The target is a transcription regulator AsnC/Lrp ligand binding domain-containing protein from Nitrososphaerota.

Target sequence: MEKSSVTYAPPEAAFIMINCEMGYELSVEEELRNITGITEIERTIGNYDIVAKVEVQSVKTLRDIITFKIRRIKEVRSTTTLMCIDSTLPMIAQ

Starting antibody Fv, with heavy (HC) and light (LC) chains each numbered sequentially: VH: QVQLQETGGGLVQPGASMKLSCKASGFTITDYIMYWVRQRPGQGLEWVAWIDADDGRTDYNDKVKGRATITRDTSSNTAYLQMSSLTSEDTAVYYCAREDLGLDYWGQGTTVTVSS VL: DIVLTQTPLTLPVSPGQRATISCRASQSLTDQLGNYLQWYQQKPGQPPKLLVYWGSNLFSGVPARFSGSGSGTDFTLTIHPVEPEDFATYFCQQNLMTPVTFGGGTKLEIK

A model of the two together, with the target as the first chain:
Amino acid sequence: MEKSSVTYAPPEAAFIMINCEMGYELSVEEELRNITGITEIERTIGNYDIVAKVEVQSVKTLRDIITFKIRRIKEVRSTTTLMCIDSTLPMIAQ
Amino acid sequence: QVQLQETGGGLVQPGASMKLSCKASGFTITDYIMYWVRQRPGQGLEWVAWIDADDGRTDYNDKVKGRATITRDTSSNTAYLQMSSLTSEDTAVYYCAREDLGLDYWGQGTTVTVSS
Amino acid sequence: DIVLTQTPLTLPVSPGQRATISCRASQSLTDQLGNYLQWYQQKPGQPPKLLVYWGSNLFSGVPARFSGSGSGTDFTLTIHPVEPEDFATYFCQQNLMTPVTFGGGTKLEIK
């Protein structure tokens, strides 16, 4: 059961910090762009090679993306998830 | 009601190929990750492969990689496992299962026996 | 590969008592989204049945006498009180990374 009351669950947002096998950052980024739910991808300098933002409707969907779509990419060595504090996203107005 | 039914098991010769089917009813496989898990006689459970039935993405246990292919047919709501170059190590009950919150539904299994 | 080691291999108990089954992982099964550890029950001639997902969440329809706990590398399935229908083999399973792996099983037996 979602923690939200009554009629809807708030969206979940998280940043996925990704480290790749050396030299494969561009190919990993290309594979990430084909994954539904990833809304932003940046290659970075520092402790992580790629940062991806995921915006989805549930923690289950987030876990599925990480487990079955991101971690399956051969050249992904590790992922670290940072959940957004107050991860309620504004509803998109029509 | 959610059901999974495996077919295609039986006695096969070493070096032969097999194709197992997992017919799903009561849900649409494209909403789930579908698994094949096997159990050798008197032993525990071993993951074989999974498929994201929506986009066809897969992963395999290294023990079967190169000789196993997991596929699906969305129109018949069926997942498949093909394996070639079978040995006695492949003798097992083969289960299909659905991933949702864990592997929440399993078929009854189909037995593959690889004889010498 | 993540190895799951279950203890004990065989657990004799009497109905009405508490059974405690341990699953130890070769590396942590916990990240910022929680635990990647499930528990299953299997009776002879039957497929496994899901009991607990994500370490501690009871699957729908599973009796409240089952509970899962733990984090990191150490996880526990507890049955209290044990009922006659609970004598079976129990498996833990991780899906943090491939290959997906299962524990070797714990057979709960009548004492």

Every structure and effect described here comes from computer prediction, and none is measured.

## Variant 1: LC 96

The edit is L to F at LC position 96, in CDR-L3, and it is predicted to be helpful. The leucine holds target R71 only through a backbone hydrogen bond. Phenylalanine keeps that bond and also rests against the arginine, probably because a flat aromatic ring suits its broad side chain.

Nearby, LC M97 comes against target R71 and LC N95 gains a backbone hydrogen bond to target T67, while the HC loosens its hold on target K60 and R72. This variant becomes the working design.

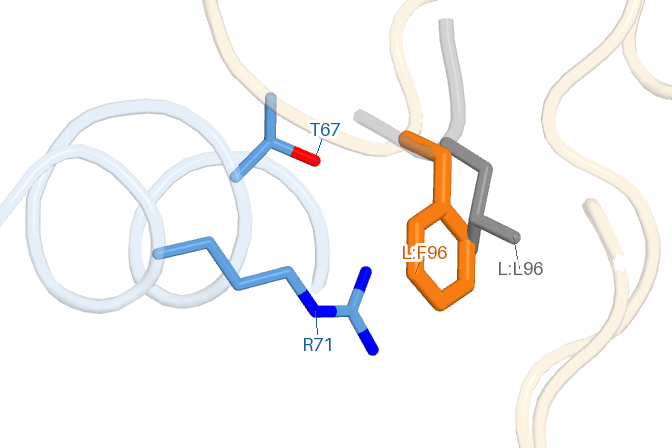
L to F at LC position 96 beside target T67 and R71, with the old side chain gray, the new one orange and target residues blue. Only one of the repeated predictions is pictured each time, with dashes for its possible hydrogen bonds; the description keeps to bonds found in a majority of the models.

## Variant 2: HC 57 and LC 35

With R to Y at HC position 57 and N to S at LC position 35, predicted affinity is essentially unchanged. HC R57 hydrogen bonds to the backbone of target N34, whereas tyrosine bonds to the backbone of target R72 and lies against that residue. LC 35 keeps its bond to target R63, which runs through the backbone and so can survive a side-chain swap.

The binder shifts, giving HC D52 and D55 salt bridges to target R72 but taking HC Y35 and W50 off target F68. Gains and losses seem to cancel, and the working design stays as it is.

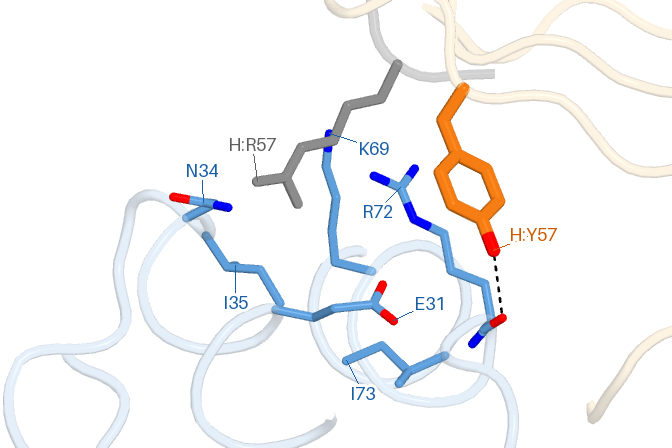
R to Y at HC position 57, with target E31, N34, I35, K69, R72 and I73.

## Variant 3: HC 32, LC 33 and LC 97

This variant combines Y to H at HC position 32, L to W at LC position 33 and M to D at LC position 97. It is predicted to be severely damaging, and no reliable binding arrangement emerges.

In the working design, LC L33 nestles among target L62, R63, T81 and M83, where tryptophan may be too large. Aspartate at LC 97 gives up the long nonpolar side chain lying against target R71. HC Y32 only grazes target K3, making it a less likely cause, though the edits cannot be separated. None is kept.

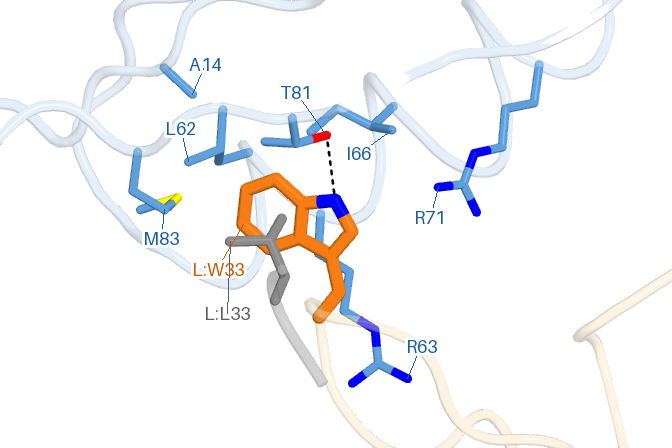
L to W at LC position 33, among target A14, L62, R63, I66, R71, T81 and M83.

## Variant 4: HC 33, LC 32 and LC 95

Predicted affinity falls with I to K at HC position 33, Q to L at LC position 32 and N to A at LC position 95. The lysine still contacts target F68, and the alanine retains the backbone bond to target T67.

The visible loss is at LC 32. Glutamine sits against target T81 and hydrogen bonds to its backbone, while leucine has no polar tip and only brushes target T81, L82 and M83. That may explain the drop, although adding a lysine near a basic surface could also contribute. The edits are dropped.

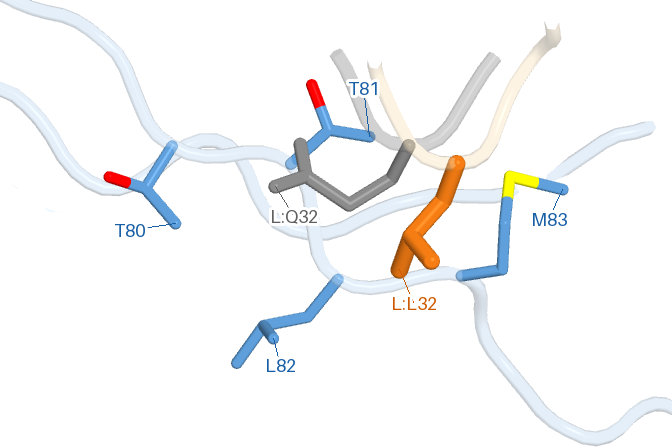
Q to L at LC position 32, beside target T80, T81, L82 and M83.

## Variant 5: HC 53, LC 32 and LC 96

Here the edits are A to M at HC position 53, Q to D at LC position 32 and F to L at LC position 96, and the variant is predicted to bind worse. HC 53 has no consistent target contact either way. Aspartate at LC 32 stays against target T81 but loses the hydrogen bond, as expected for a shorter side chain that cannot donate to a backbone carbonyl.

Leucine at LC 96 does touch target R71 this time, but it undoes the edit from variant 1. Either LC edit could account for the decline, and the working design is unchanged.

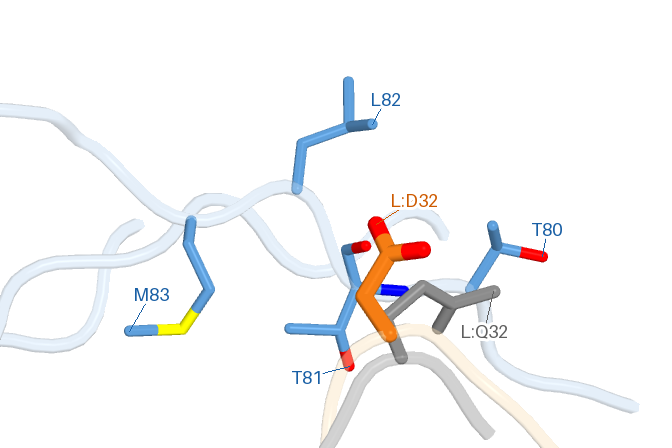
Q to D at LC position 32, with target T80, T81, L82 and M83.

## Variant 6: HC 58 and LC 54

Making T to W at HC position 58 together with W to Q at LC position 54 is predicted to be advantageous. Locally, both edits give something up. HC 58, in CDR-H2, trades a backbone hydrogen bond to target R72 for a glancing touch. LC 54, in CDR-L2, leaves target K60 and keeps only target R63.

The gains appear elsewhere, as HC Y32 meets target K60, HC I33 meets target D64 and HC D59 settles against target R72. The pair may let the HC sit more closely, though neither edit can be credited alone. Both enter the working design.

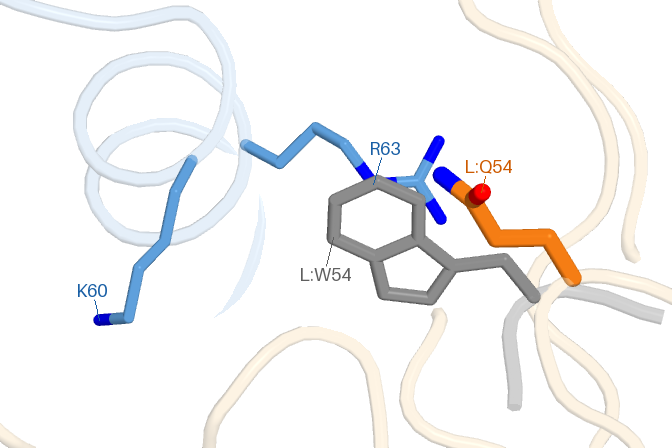
W to Q at LC position 54, next to target K60 and R63.

## Variant 7: LC 31

On its own, D to E at LC position 31, in CDR-L1, is predicted to be harmful. The longer glutamate preserves the salt bridge to target R71 and adds a hydrogen bond to target T81, while neighboring LC Q32 loses contact with target T80. That modest trade does not clearly explain the result. The working design keeps aspartate.

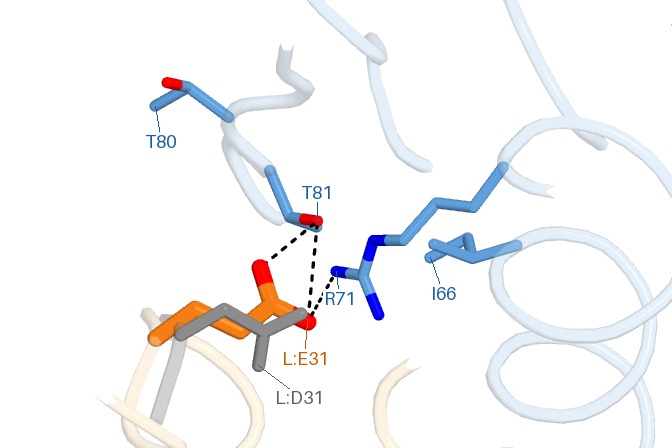
D to E at LC position 31, with target I66, R71, T80 and T81.

## Variant 8: LC 31

Predicted affinity falls sharply for D to Y at LC position 31, and the complex can no longer be modelled with confidence. Tyrosine removes the negative charge paired with target R71 and introduces a bulky ring. Since glutamate at least preserves a bound arrangement, an acid seems important here, though size may matter too. The edit is discarded.

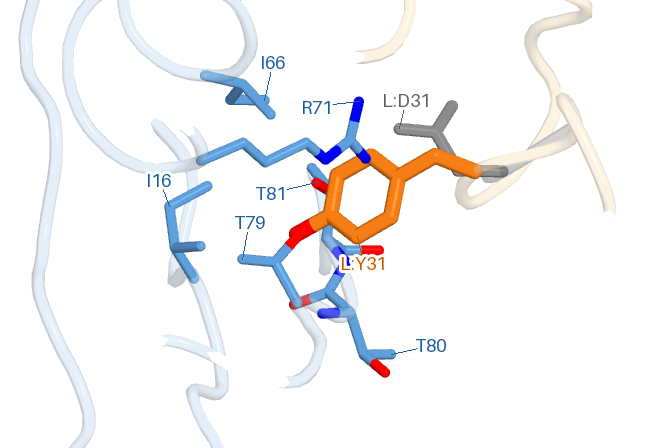
D to Y at LC position 31, laid onto the earlier design's pose, with target I16, I66, R71, T79, T80 and T81.

## Variant 9: HC 50, LC 31 and LC 36

The combination of W to F at HC position 50, D to L at LC position 31 and Y to R at LC position 36 is predicted to bind far worse, with no dependable placement on the target.

Each edit has a plausible cost. Phenylalanine offers target F68 and R72 a smaller ring, leucine cannot form the salt bridge to target R71, and arginine puts positive charge where tyrosine lies against target R63. The result fits a need for an acid at LC 31 without isolating it. Nothing carries forward.

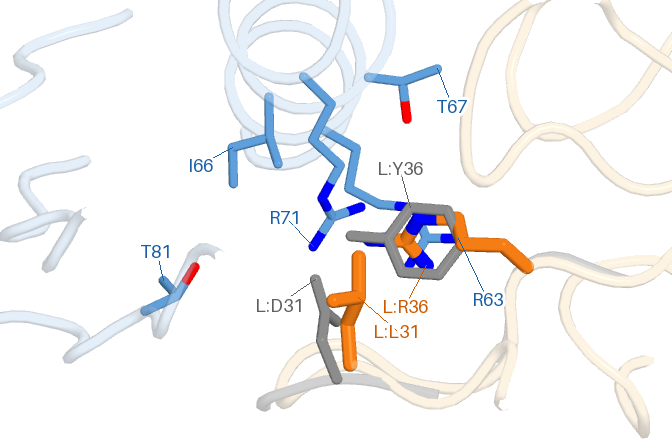
Y to R at LC position 36 and D to L at LC position 31, laid onto the earlier design's pose, with target R63, I66, T67, R71 and T81.

## Variant 10: HC 59

The single edit D to G at HC position 59 is predicted to be damaging. Aspartate lies against target R72 and forms a salt bridge with it, and glycine has no side chain to do either.

HC D52 and D55 pick up target R72 instead, and HC D54 pairs with target K69. However, HC Y32, I33 and Y35 lose their contacts with target K60, D64 and F68, respectively. The replacement salt bridges apparently do not make up for the lost fit, so HC D59 stays.

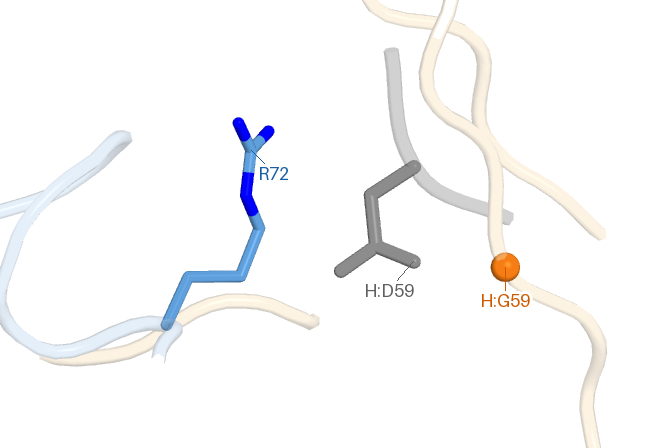
D to G at HC position 59, beside target R72.

## Variant 11: HC 54 and LC 98

D to W at HC position 54 plus T to D at LC position 98 is predicted to be very harmful, leaving no trustworthy bound structure. The first edit removes an acid paired with target K3. The second places a charge where threonine rests on the hydrophobic ring of target F68, and burying a carboxylate there is probably costly. Either could be responsible, and neither is adopted.

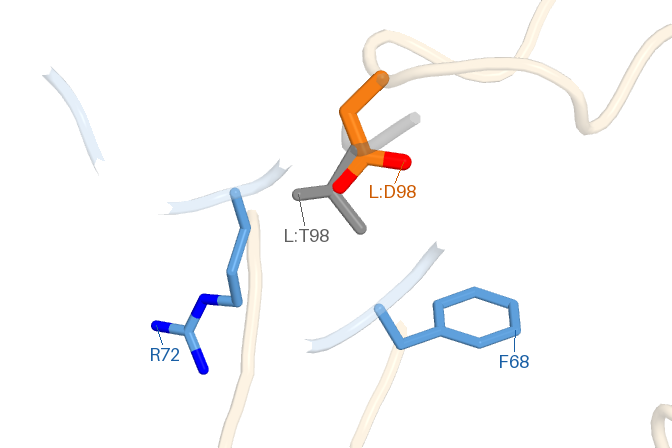
T to D at LC position 98, with target F68 and R72.

## Variant 12: HC 57, HC 59 and LC 36

With R to Y at HC position 57, D to N at HC position 59 and Y to R at LC position 36, predicted affinity falls steeply. The new HC tyrosine contacts target K69 and R72 and hydrogen bonds to the latter, but neutral asparagine at HC 59 loses the salt bridge to that arginine.

LC R36 gains a hydrogen bond to target T67, yet its charge sits close to both target R63 and R71. LC N35 also loses its backbone bond to target R63. Repulsion and the missing salt bridge are the likeliest causes, and the working design stands.

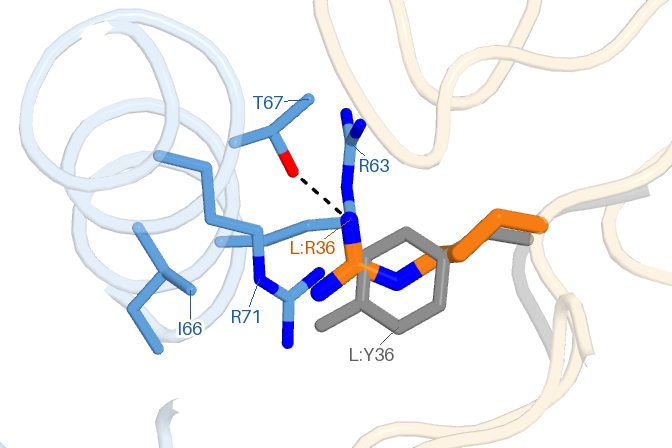
Y to R at LC position 36, among target R63, I66, T67 and R71.

## Variant 13: HC 55 and LC 97

This variant carries D to S at HC position 55 and M to R at LC position 97, and it is predicted to bind much worse. Serine gives up the salt bridge to target K69. Arginine leaves the methionine's place against target R71 and instead hydrogen bonds to the backbone of target V76 and R77.

The HC contacts gained in variant 6 also disappear. Both edits make the binder more positive, which probably suits this basic surface poorly. They are set aside.

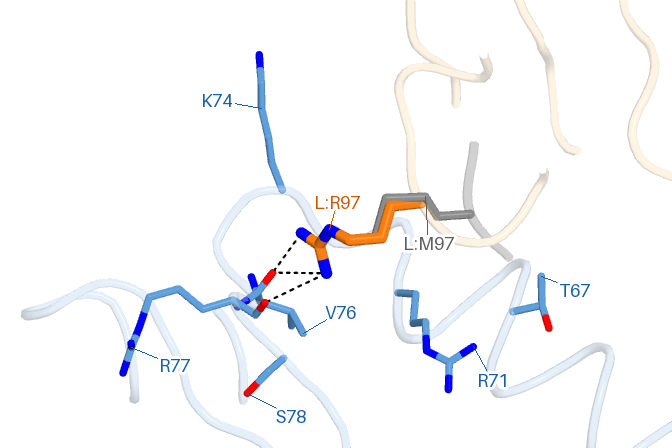
M to R at LC position 97, with target T67, R71, K74, V76, R77 and S78.

## Variant 14: LC 96

F to M at LC position 96 is predicted to be harmful. Methionine still lies against target R71 and keeps the backbone bond to it, but the backbone bond to target T67 goes, and HC D59 no longer sits snugly on target R72. Together with the leucine results, this suggests that a rigid ring fits better here than an aliphatic chain. LC F96 remains.

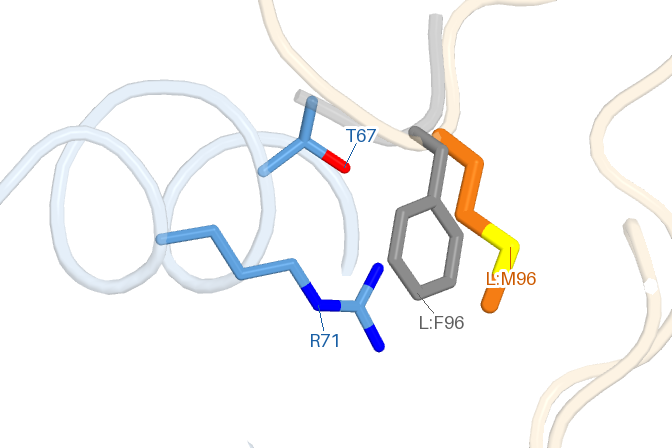
F to M at LC position 96, next to target T67 and R71.

## Variant 15: LC 36

The edit Y to L at LC position 36 is predicted to be strongly damaging. Tyrosine lies against target R63, whereas the shorter leucine merely skims target T67. The binder moves, bringing LC T98 onto target R72 but pulling HC Y32, I33 and Y35 away from their partners.

Leucine adds no charge, so the tyrosine itself appears to help set the binder's orientation. It stays in the working design.

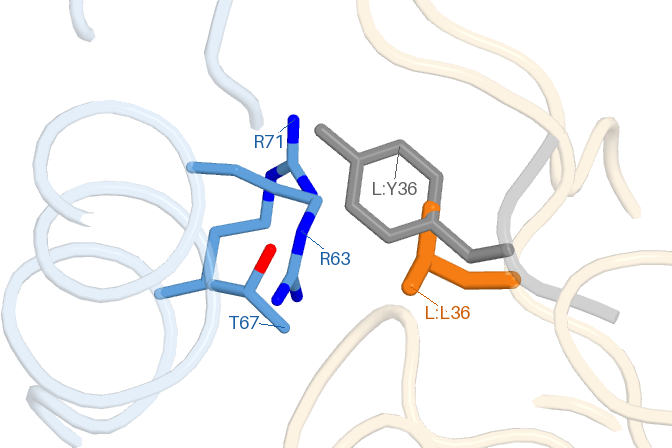
Y to L at LC position 36, with target R63, T67 and R71.

## Variant 16: LC 31, LC 97 and LC 100

Predicted affinity rises with D to E at LC position 31, M to Y at LC position 97 and V to Q at LC position 100. Glutamate again pairs with target R71 and hydrogen bonds to target T81. Tyrosine keeps the methionine's contact with target R71 and reaches a target strand, touching S78 and hydrogen bonding to the backbone of T79. LC 100 swaps a faint contact with target F68 for one with target R72.

The binder shifts here too. HC Y32, I33 and Y35 lose their earlier partners, but HC I33 meets target R72, HC W58 rests on target K74 and HC R57 bonds to the backbone of target K69. Because the glutamate alone is predicted to be harmful, the gain probably depends on its companions, with tyrosine the more obvious candidate. All three join the working design.

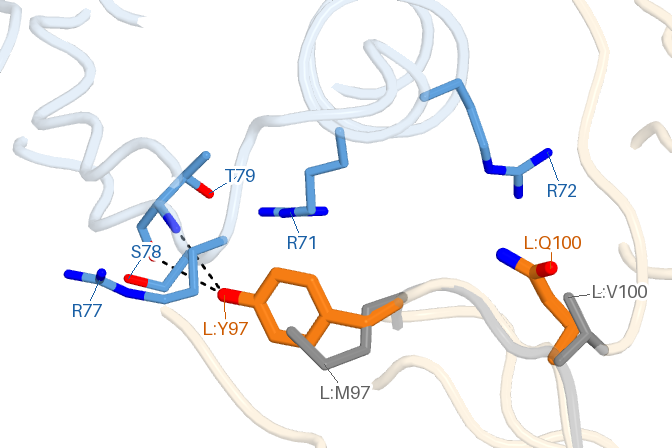
M to Y at LC position 97 and V to Q at LC position 100, with the old binder laid onto the new pose and target R71, R72, R77, S78 and T79 drawn.

## Variant 17: HC 35 and LC 100

Y to K at HC position 35 with Q to K at LC position 100 is predicted to bind far worse, and no convincing complex forms. Both original residues only lightly touch target R72, so lost contacts explain little. Two new positive charges near that arginine may repel it, and lysines at these partly buried sites could disturb HC and LC pairing. Neither edit is kept.

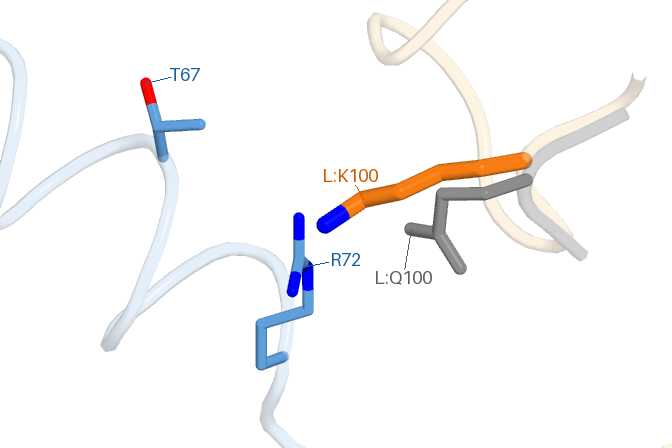
Q to K at LC position 100, laid onto the earlier design's pose, with target T67 and R72.

## The resulting design and the target's preferences

Variant 16 is the best design overall, with a confidently modelled interface and much higher predicted affinity than the start. It carries HC W58 and LC E31, Q54, F96, Y97 and Q100.

Final sequence: VH: QVQLQETGGGLVQPGASMKLSCKASGFTITDYIMYWVRQRPGQGLEWVAWIDADDGRWDYNDKVKGRATITRDTSSNTAYLQMSSLTSEDTAVYYCAREDLGLDYWGQGTTVTVSS VL: DIVLTQTPLTLPVSPGQRATISCRASQSLTEQLGNYLQWYQQKPGQPPKLLVYQGSNLFSGVPARFSGSGSGTDFTLTIHPVEPEDFATYFCQQNFYTPQTFGGGTKLEIK

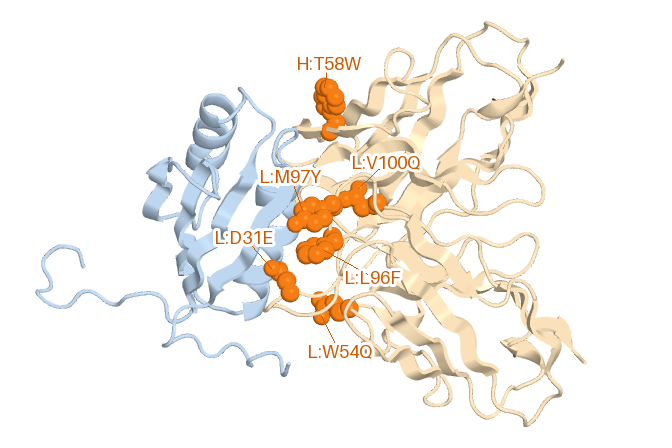
The whole final complex, with the target pale blue, the binder pale orange and side chains that differ from the start as orange spheres.

The predictions favor acids and aromatic rings against this target's basic helical surface. Target R71 is central, with an acid at LC 31 and rings at LC 96 and 97 around it. Whether aspartate or glutamate serves better at LC 31 seems to depend on the accompanying edits. Target R63 favors tyrosine at LC 36, supported by backbone bonds from LC L33 and N35. A moderately sized hydrophobic residue at LC 33 and glutamine at LC 32 also appear suitable, although both are tested only in combinations.

On the HC, the modelled interface pairs D52 and D55 with target K69 and E99 with target R72, while I33, W50 and W58 cover target F68, R72 and K74. Aspartate is favored over glycine at HC 59 in the earlier pose, though it is not among the final contacts.

The predictions argue against removing the acid at LC 31, replacing the rings at LC 36 or 96 with aliphatic chains, or adding positive charge near the target's arginines and lysines. More tentatively, they discourage extra bulk at LC 33 and an acid at LC 98, beside target F68.